# Mutations in a nanobody against an anti-sigma factor antagonist

The target was an anti-sigma factor antagonist from Cyanophyceae.

Target sequence: MPPIATNSIVKVVRPSDSLNGNKINSFLKEVSEAISTETKAVLINLQDVIFMDSSGLGAIVSAFKTVCSVGVRFAICSINDQVKMLFELTGMDQVFDIFADQDEFVSKVLLS

Starting nanobody, numbered sequentially: QVQLQESGGGLVQPGGSLRLSCAASGSISSIDTVGWYRQAPGKQREPVAISFGSGITFYAEPVKGRFTISRDNAQNKVYLQMNSLKPEDTAVYYCWLYDSTTRSSSWGQGTQVTVSS

The two are predicted to dock like this:
Amino acid sequence: MPPIATNSIVKVVRPSDSLNGNKINSFLKEVSEAISTETKAVLINLQDVIFMDSSGLGAIVSAFKTVCSVGVRFAICSINDQVKMLFELTGMDQVFDIFADQDEFVSKVLLS
Amino acid sequence: QVQLQESGGGLVQPGGSLRLSCAASGSISSIDTVGWYRQAPGKQREPVAISFGSGITFYAEPVKGRFTISRDNAQNKVYLQMNSLKPEDTAVYYCWLYDSTTRSSSWGQGTQVTVSS
């Protein structure tokens, strides 16, 4: 049976060019609102994130905990070199499921 | 593109110290993120340390408490102070920076660190 579109089973959250200050609260609210009884995965698309510091990393970890606490799959895609280094250095690359882009997530997670 | 050149590598006994320097060809005062990677023989390149413009730093677990990254924006240099060196620290060490305005990384050519008796 083919997977259902991202709006009913998979929810995509795509934060803007930086993830700090007031944007953290807005991002975490969006993540929380993405979870419904039918949600199977939340995908954080970091395509628009230019760089990430410690506050942005904290926001991603908070989102991870929220999503996983209710048994929903958490994944990340489209990280740049700077975010990749930060994740590798902090060990978060061993914790997060990271995909090259949204198409890879769909093909490997939804259509496998 | 900013060019990076490392120096300060060499042979040192276990327990010794080395200070790596990285000279940048241009200003680094506006660069958000600088860091160091290393690559041991037969292994993939791995991050060692990162410094943000804010002064916040992160270190890979095997080097925490032994290595210190710093930067000197006036001289356009990045440093890695390596203390209590172990044979496992033997690697080529690469200076790295990320320029958020060009959304690109710059890499040095590497300097060899060998920890051996």

All structures and binding outcomes described here were computed, and none was measured.

## Round 1: S100L

When S100L was introduced into CDR3, the predicted complex was much weaker. The parent's serine only grazed target I50, and the leucine variant could not be placed reliably on the target. So marginal a contact did not explain the loss.

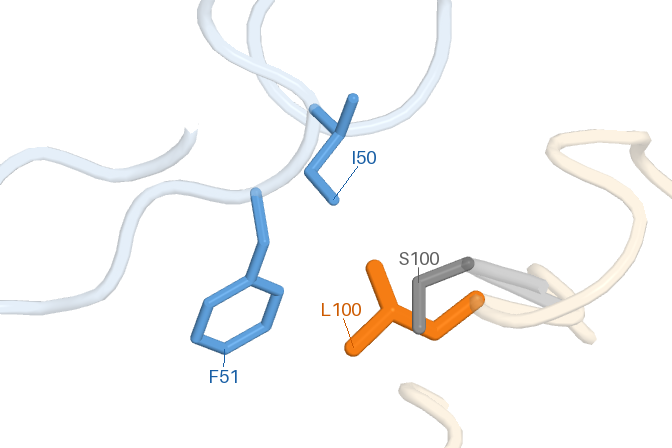
S100L beside target I50 and F51, with the old side chain gray, the new one orange and target residues blue. Each close-up shows one of several predicted models, with close polar atoms joined by dashes; the text follows the consensus of the predictions, so the two can differ.

## Round 2: Y98H

The Y98H variant was predicted to engage the target far less strongly than the parent. In CDR3, Y98 had hydrogen-bonded to target N80 and packed against N80, D81 and Q82. Histidine yielded no dependable binding mode, perhaps because its smaller ring covered too little of this patch.

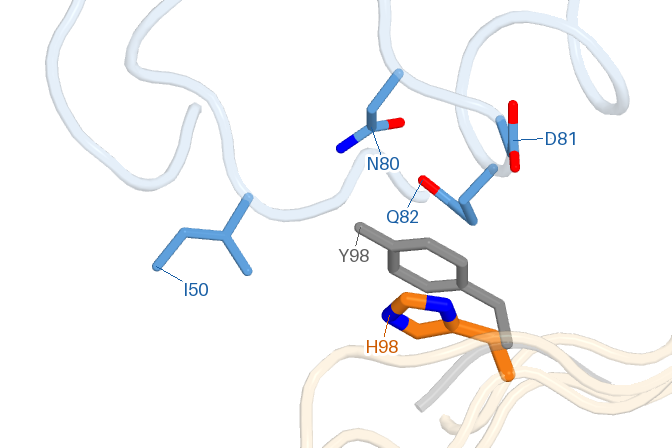
Y98H overlaid on the parent's pose, near target N80, D81 and Q82.

## Round 3: Y98R

Computationally, the binder carrying Y98R compared very unfavorably with the parent, and its position on the target was uncertain. Arginine might in principle pair with target D81, but its flexible chain probably could not replace a broad aromatic face.

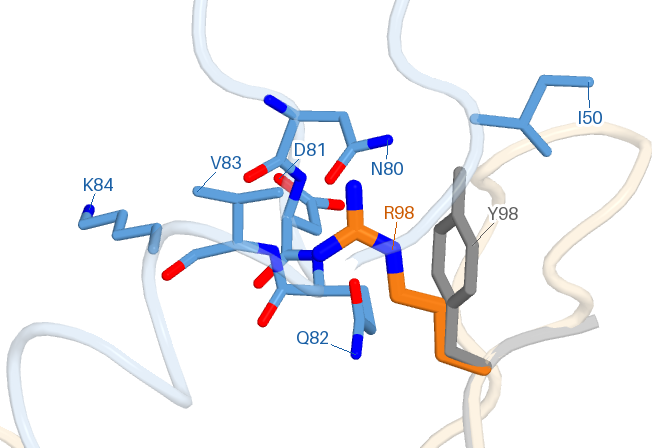
Y98R overlaid on the parent's pose, near target N80, D81, Q82 and K84.

## Round 4: Y59F and S100E

With Y59F in CDR2 and S100E in CDR3, the modelled complex was much weaker and had no well-defined arrangement. The original residues had merely brushed target L89 and I50, respectively. The effects of removing a hydroxyl and adding a charge could not be separated.

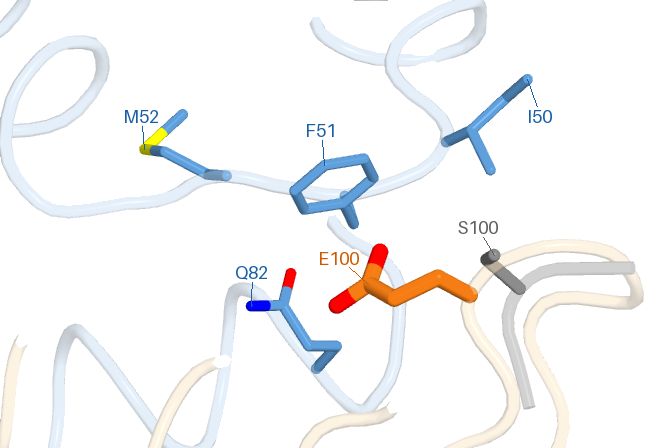
S100E overlaid on the parent's pose, near target I50 and F51.

## Round 5: F58Y

The F58Y variant was expected to bind far less strongly than the parent, and no reliable pose emerged. F58, in CDR2, had packed against target S54, L86, L89 and T90. This largely nonpolar site may have lacked room or a partner for the added hydroxyl.

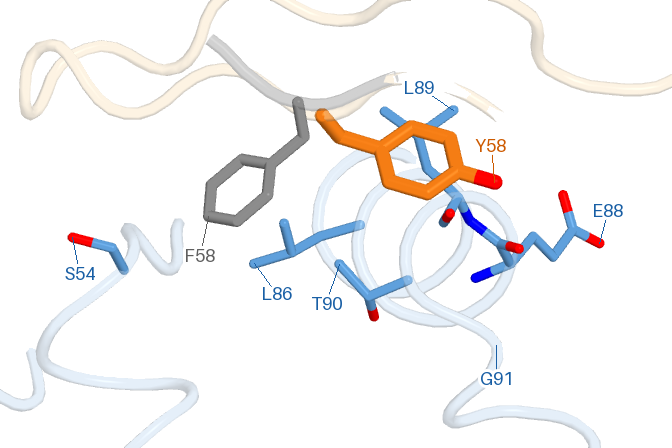
F58Y overlaid on the parent's pose, near target S54, L86, L89 and T90.

## Round 6: T33S and S100Q

Computationally, the binder carrying T33S and S100Q compared favorably with the parent. In CDR1, T33 had packed against target Q82, whereas S33 hydrogen-bonded to it. Q100, longer than serine but still polar and neutral, turned a glancing contact with target I50 into packing. Either change could have helped, and both passed into the new parent.

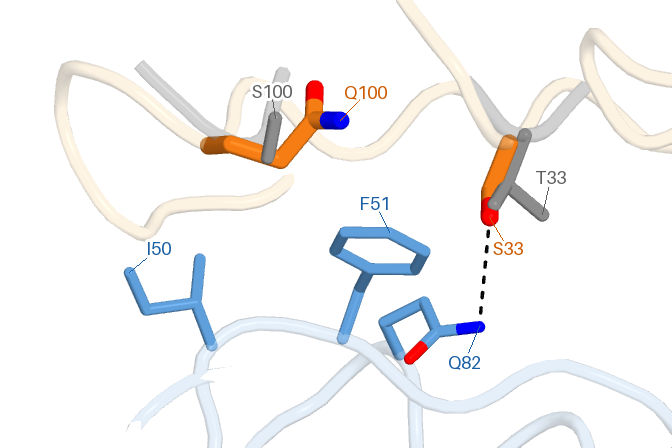
T33S and S100Q with target I50, F51 and Q82.

## Round 7: F52L

When F52L was introduced into CDR2, the predicted complex was tighter. Phenylalanine had contacted target D53 and L86, while leucine retained only D53. The lost contact did not account for the gain, although a smaller side chain may have fitted more comfortably. L52 was carried forward.

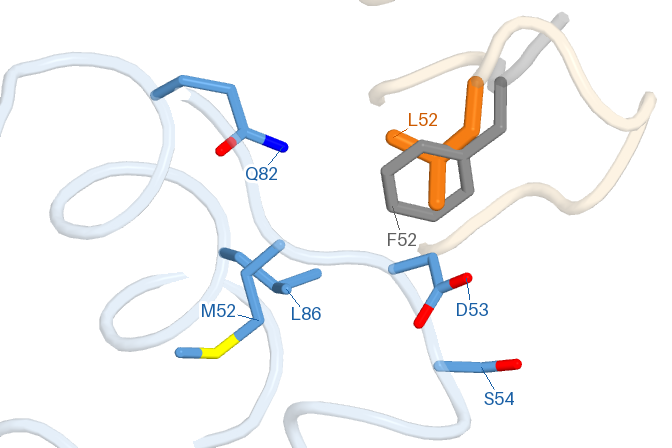
F52L with target D53 and L86.

## Round 8: F58V

The F58V variant engaged the target less strongly than the parent in the model. Valine still met target L89 but no longer reached S54, L86 or T90, suggesting that this position needed size as well as hydrophobicity.

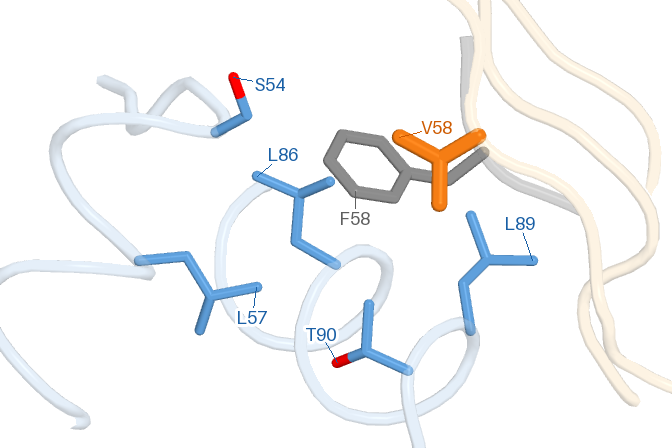
F58V with target S54, L86, L89 and T90.

## Round 9: Y59S

In the calculations, the binder carrying Y59S bound comparably to the parent. Both residues lay at the fringe of target L89, so the ring apparently contributed little. The parent kept Y59.

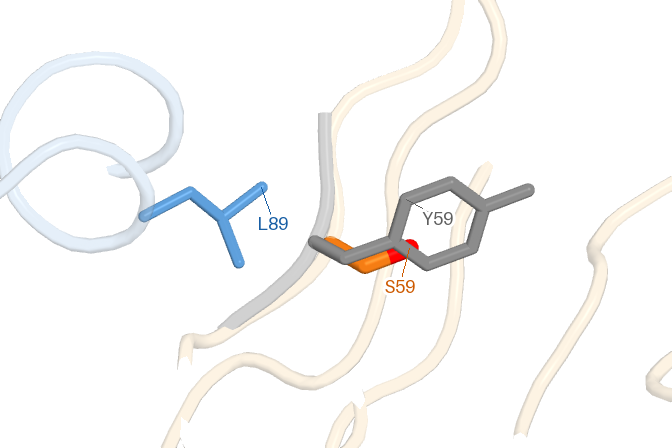
Y59S beside target L89.

## Round 10: Y98V and S105E

When Y98V and S105E were introduced into CDR3, the predicted complex was much weaker, with no trustworthy pose. Valine removed the ring lying against target N80, D81 and Q82, while glutamate put a negative charge where S105 had hydrogen-bonded to the acidic target D81. Either could have been responsible.

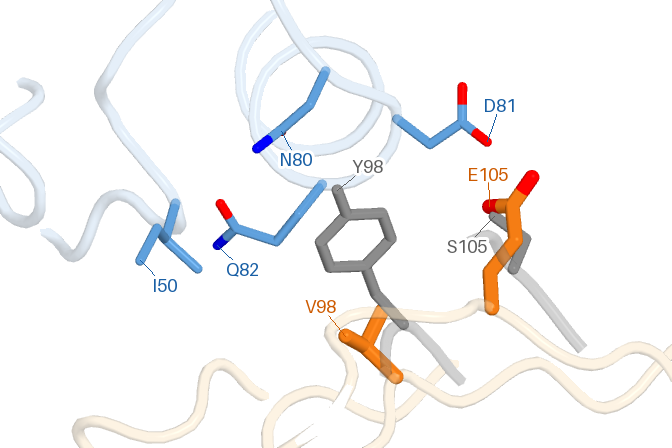
Y98V and S105E overlaid on the parent's pose, near target N80, D81 and Q82.

## Round 11: I50Y

The I50Y variant was predicted to engage the target far less strongly than the parent. The binder's I50, in CDR2, had packed against target M85 and L89. With tyrosine, the model found no convincing placement, possibly because the ring crowded this hydrophobic contact.

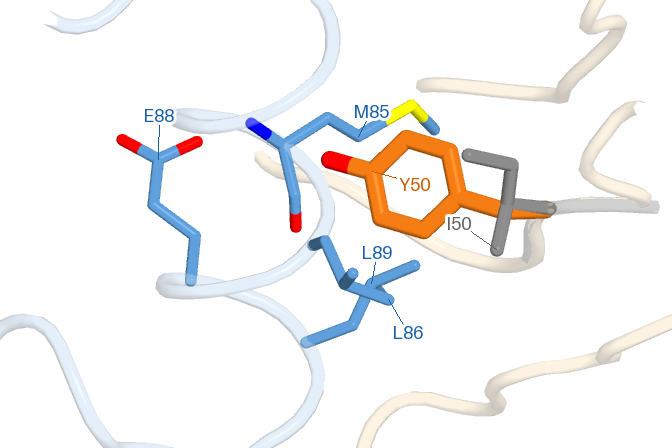
Binder mutation I50Y overlaid on the parent's pose, near target M85 and L89.

## Round 12: Y98T

Computationally, the binder carrying Y98T compared very unfavorably with the parent. Threonine retained target Q82 but lost N80 and D81, including the hydrogen bond. Elsewhere, binder Q100 moved from target I50 to F51, R103 met target I50, and F58 lost target S54. A short side chain at 98 thus appeared to unsettle the wider interface.

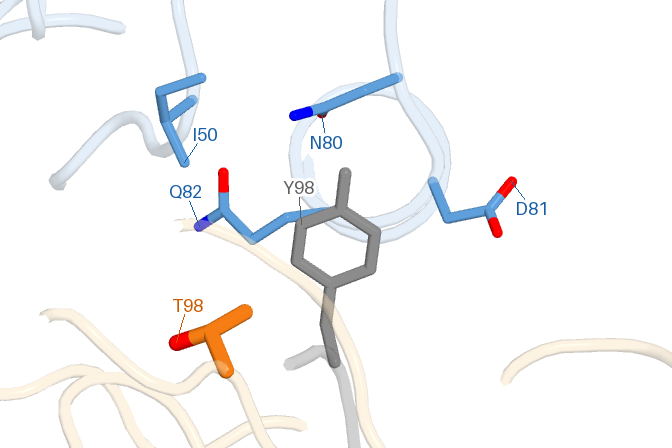
Y98T with target N80, D81 and Q82.

## Round 13: I50V and Y59W

With I50V and Y59W in CDR2, the modelled complex was weaker. V50 still packed against target M85 and L89, and W59 remained peripheral to L89, but the binder's framework residue P47 lost contact with target M85. Looser packing there was a plausible cause, though neither mutation was tested alone.

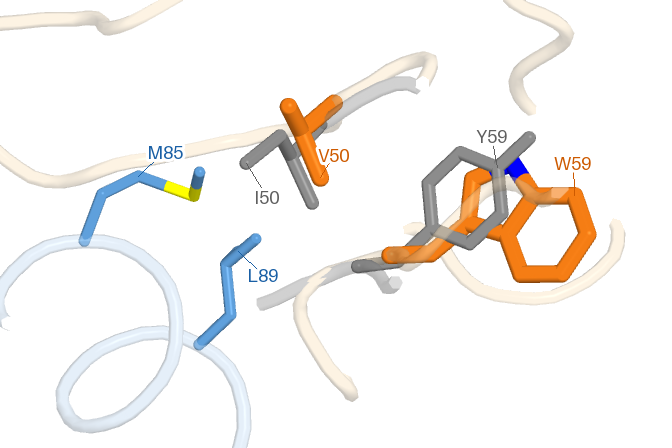
Binder mutations I50V and Y59W with target M85 and L89.

## Round 14: F58D

The F58D variant was expected to bind less strongly than the parent. Like valine, aspartate kept only target L89. The shared outcome suggested that losing the ring's reach mattered, whether the replacement was charged or nonpolar.

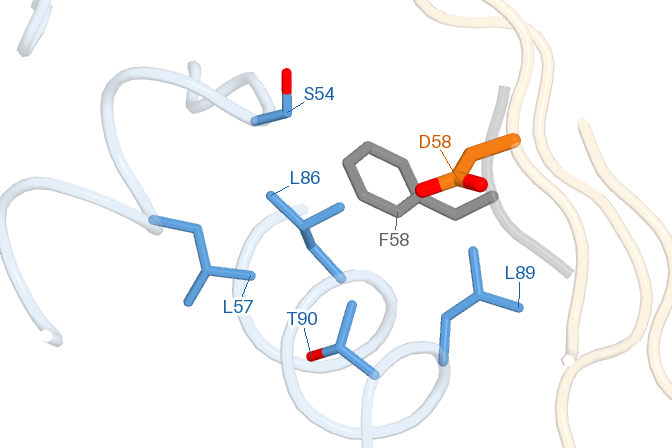
F58D with target S54, L86, L89 and T90.

## Round 15: D32T and L52F

Computationally, the binder carrying D32T and L52F compared very unfavorably with the parent. In CDR1, D32 had packed against target F51, whereas T32 made no persistent contact. The restored F52 reached target F51 and L86 as well as D53.

Binder S33 lost its hydrogen bond to target Q82, and Y98 lost target D81. New contacts did not compensate: Y98 hydrogen-bonded to the backbone of target I50, Q100 met target F51, and R103 met target I50. Round 7 suggested that F52 contributed to the loss, but the share due to T32 was unknown.

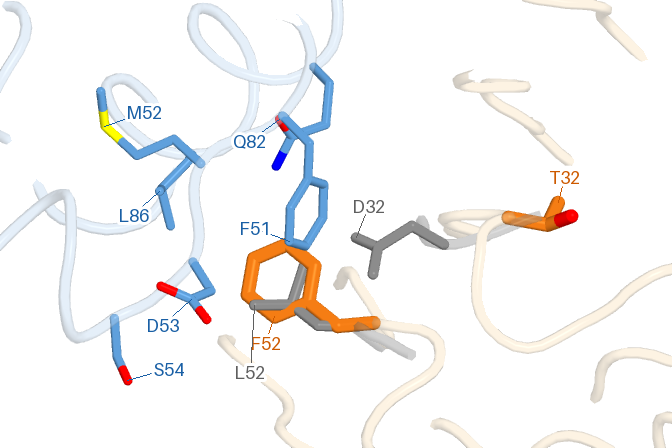
L52F and D32T with target F51, D53, Q82 and L86.

## Round 16: Y98Q and S105R

When Y98Q and S105R were introduced, the predicted complex was much weaker and its geometry unresolved. Glutamine lacked the ring that had covered target N80, D81 and Q82, and arginine was far bulkier than the serine bonded to D81. Any benefit from pairing opposite charges could not be judged separately.

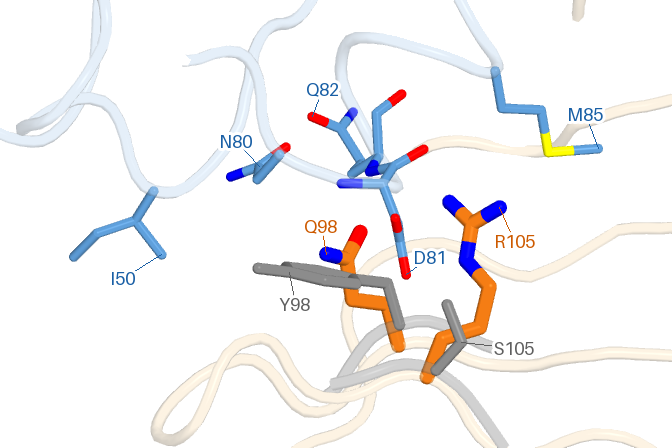
Y98Q and S105R overlaid on the parent's pose, near target N80, D81 and Q82.

## Round 17: Y98W

The Y98W variant engaged the target more strongly than the parent in the model, and was retained. Tryptophan preserved packing against target N80, D81 and Q82 and hydrogen-bonded to the backbone of target I50 instead of to N80. Binder R103 also gained contact with target I50. Similar contacts with that residue had appeared in round 15, so the gain probably also depended on a broad ring covering the whole patch.

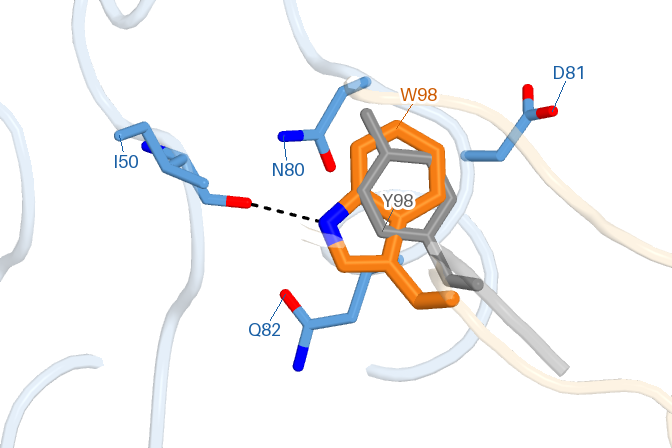
Y98W with target I50, N80, D81 and Q82.

## The resulting design

The best design combined T33S, F52L, Y98W and S100Q. Its interface was modelled with confidence, and it was predicted to bind far better than the starting nanobody.

Final sequence: QVQLQESGGGLVQPGGSLRLSCAASGSISSIDSVGWYRQAPGKQREPVAISLGSGITFYAEPVKGRFTISRDNAQNKVYLQMNSLKPEDTAVYYCWLWDQTTRSSSWGQGTQVTVSS

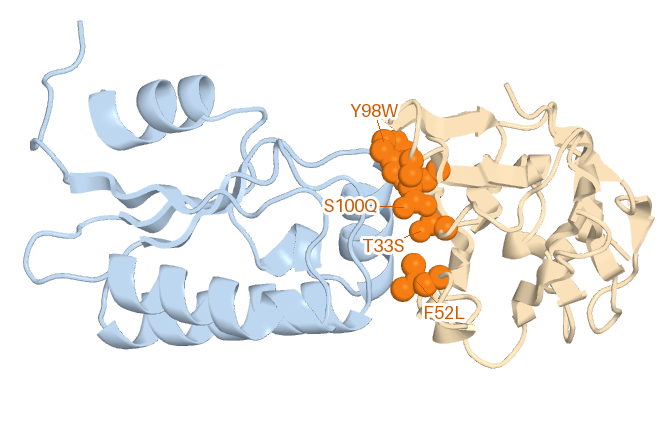
The final complex, with the target pale blue, the binder pale orange and side chains differing from the start as orange spheres.

## What the target wanted from a binder

The predictions favored nonpolar packing against the target helix bearing M85, L86 and L89. Phenylalanine suited binder position 58 better than shorter residues or tyrosine, and isoleucine suited position 50 better than tyrosine. Binder Y37, P47 and W96 also packed against this helix but were never varied.

Over target N80, D81 and Q82, the predictions favored a large aromatic residue at binder position 98, with tryptophan ahead of tyrosine. Every variant with a smaller or nonaromatic residue there fared much worse. Small hydroxyl residues at binder positions 33 and 105 supplied hydrogen bonds to target Q82 and D81, although neither position was tested alone.

Near target I50, F51 and D53, the favored binder had leucine at 52, aspartate at 32 and glutamine at 100, the last two supported only by paired mutations. The predictions argued against phenylalanine at 52 and leucine at 100 and, less conclusively, against long charged residues at 100 or 105. Position 59 tolerated serine and appeared to contribute little.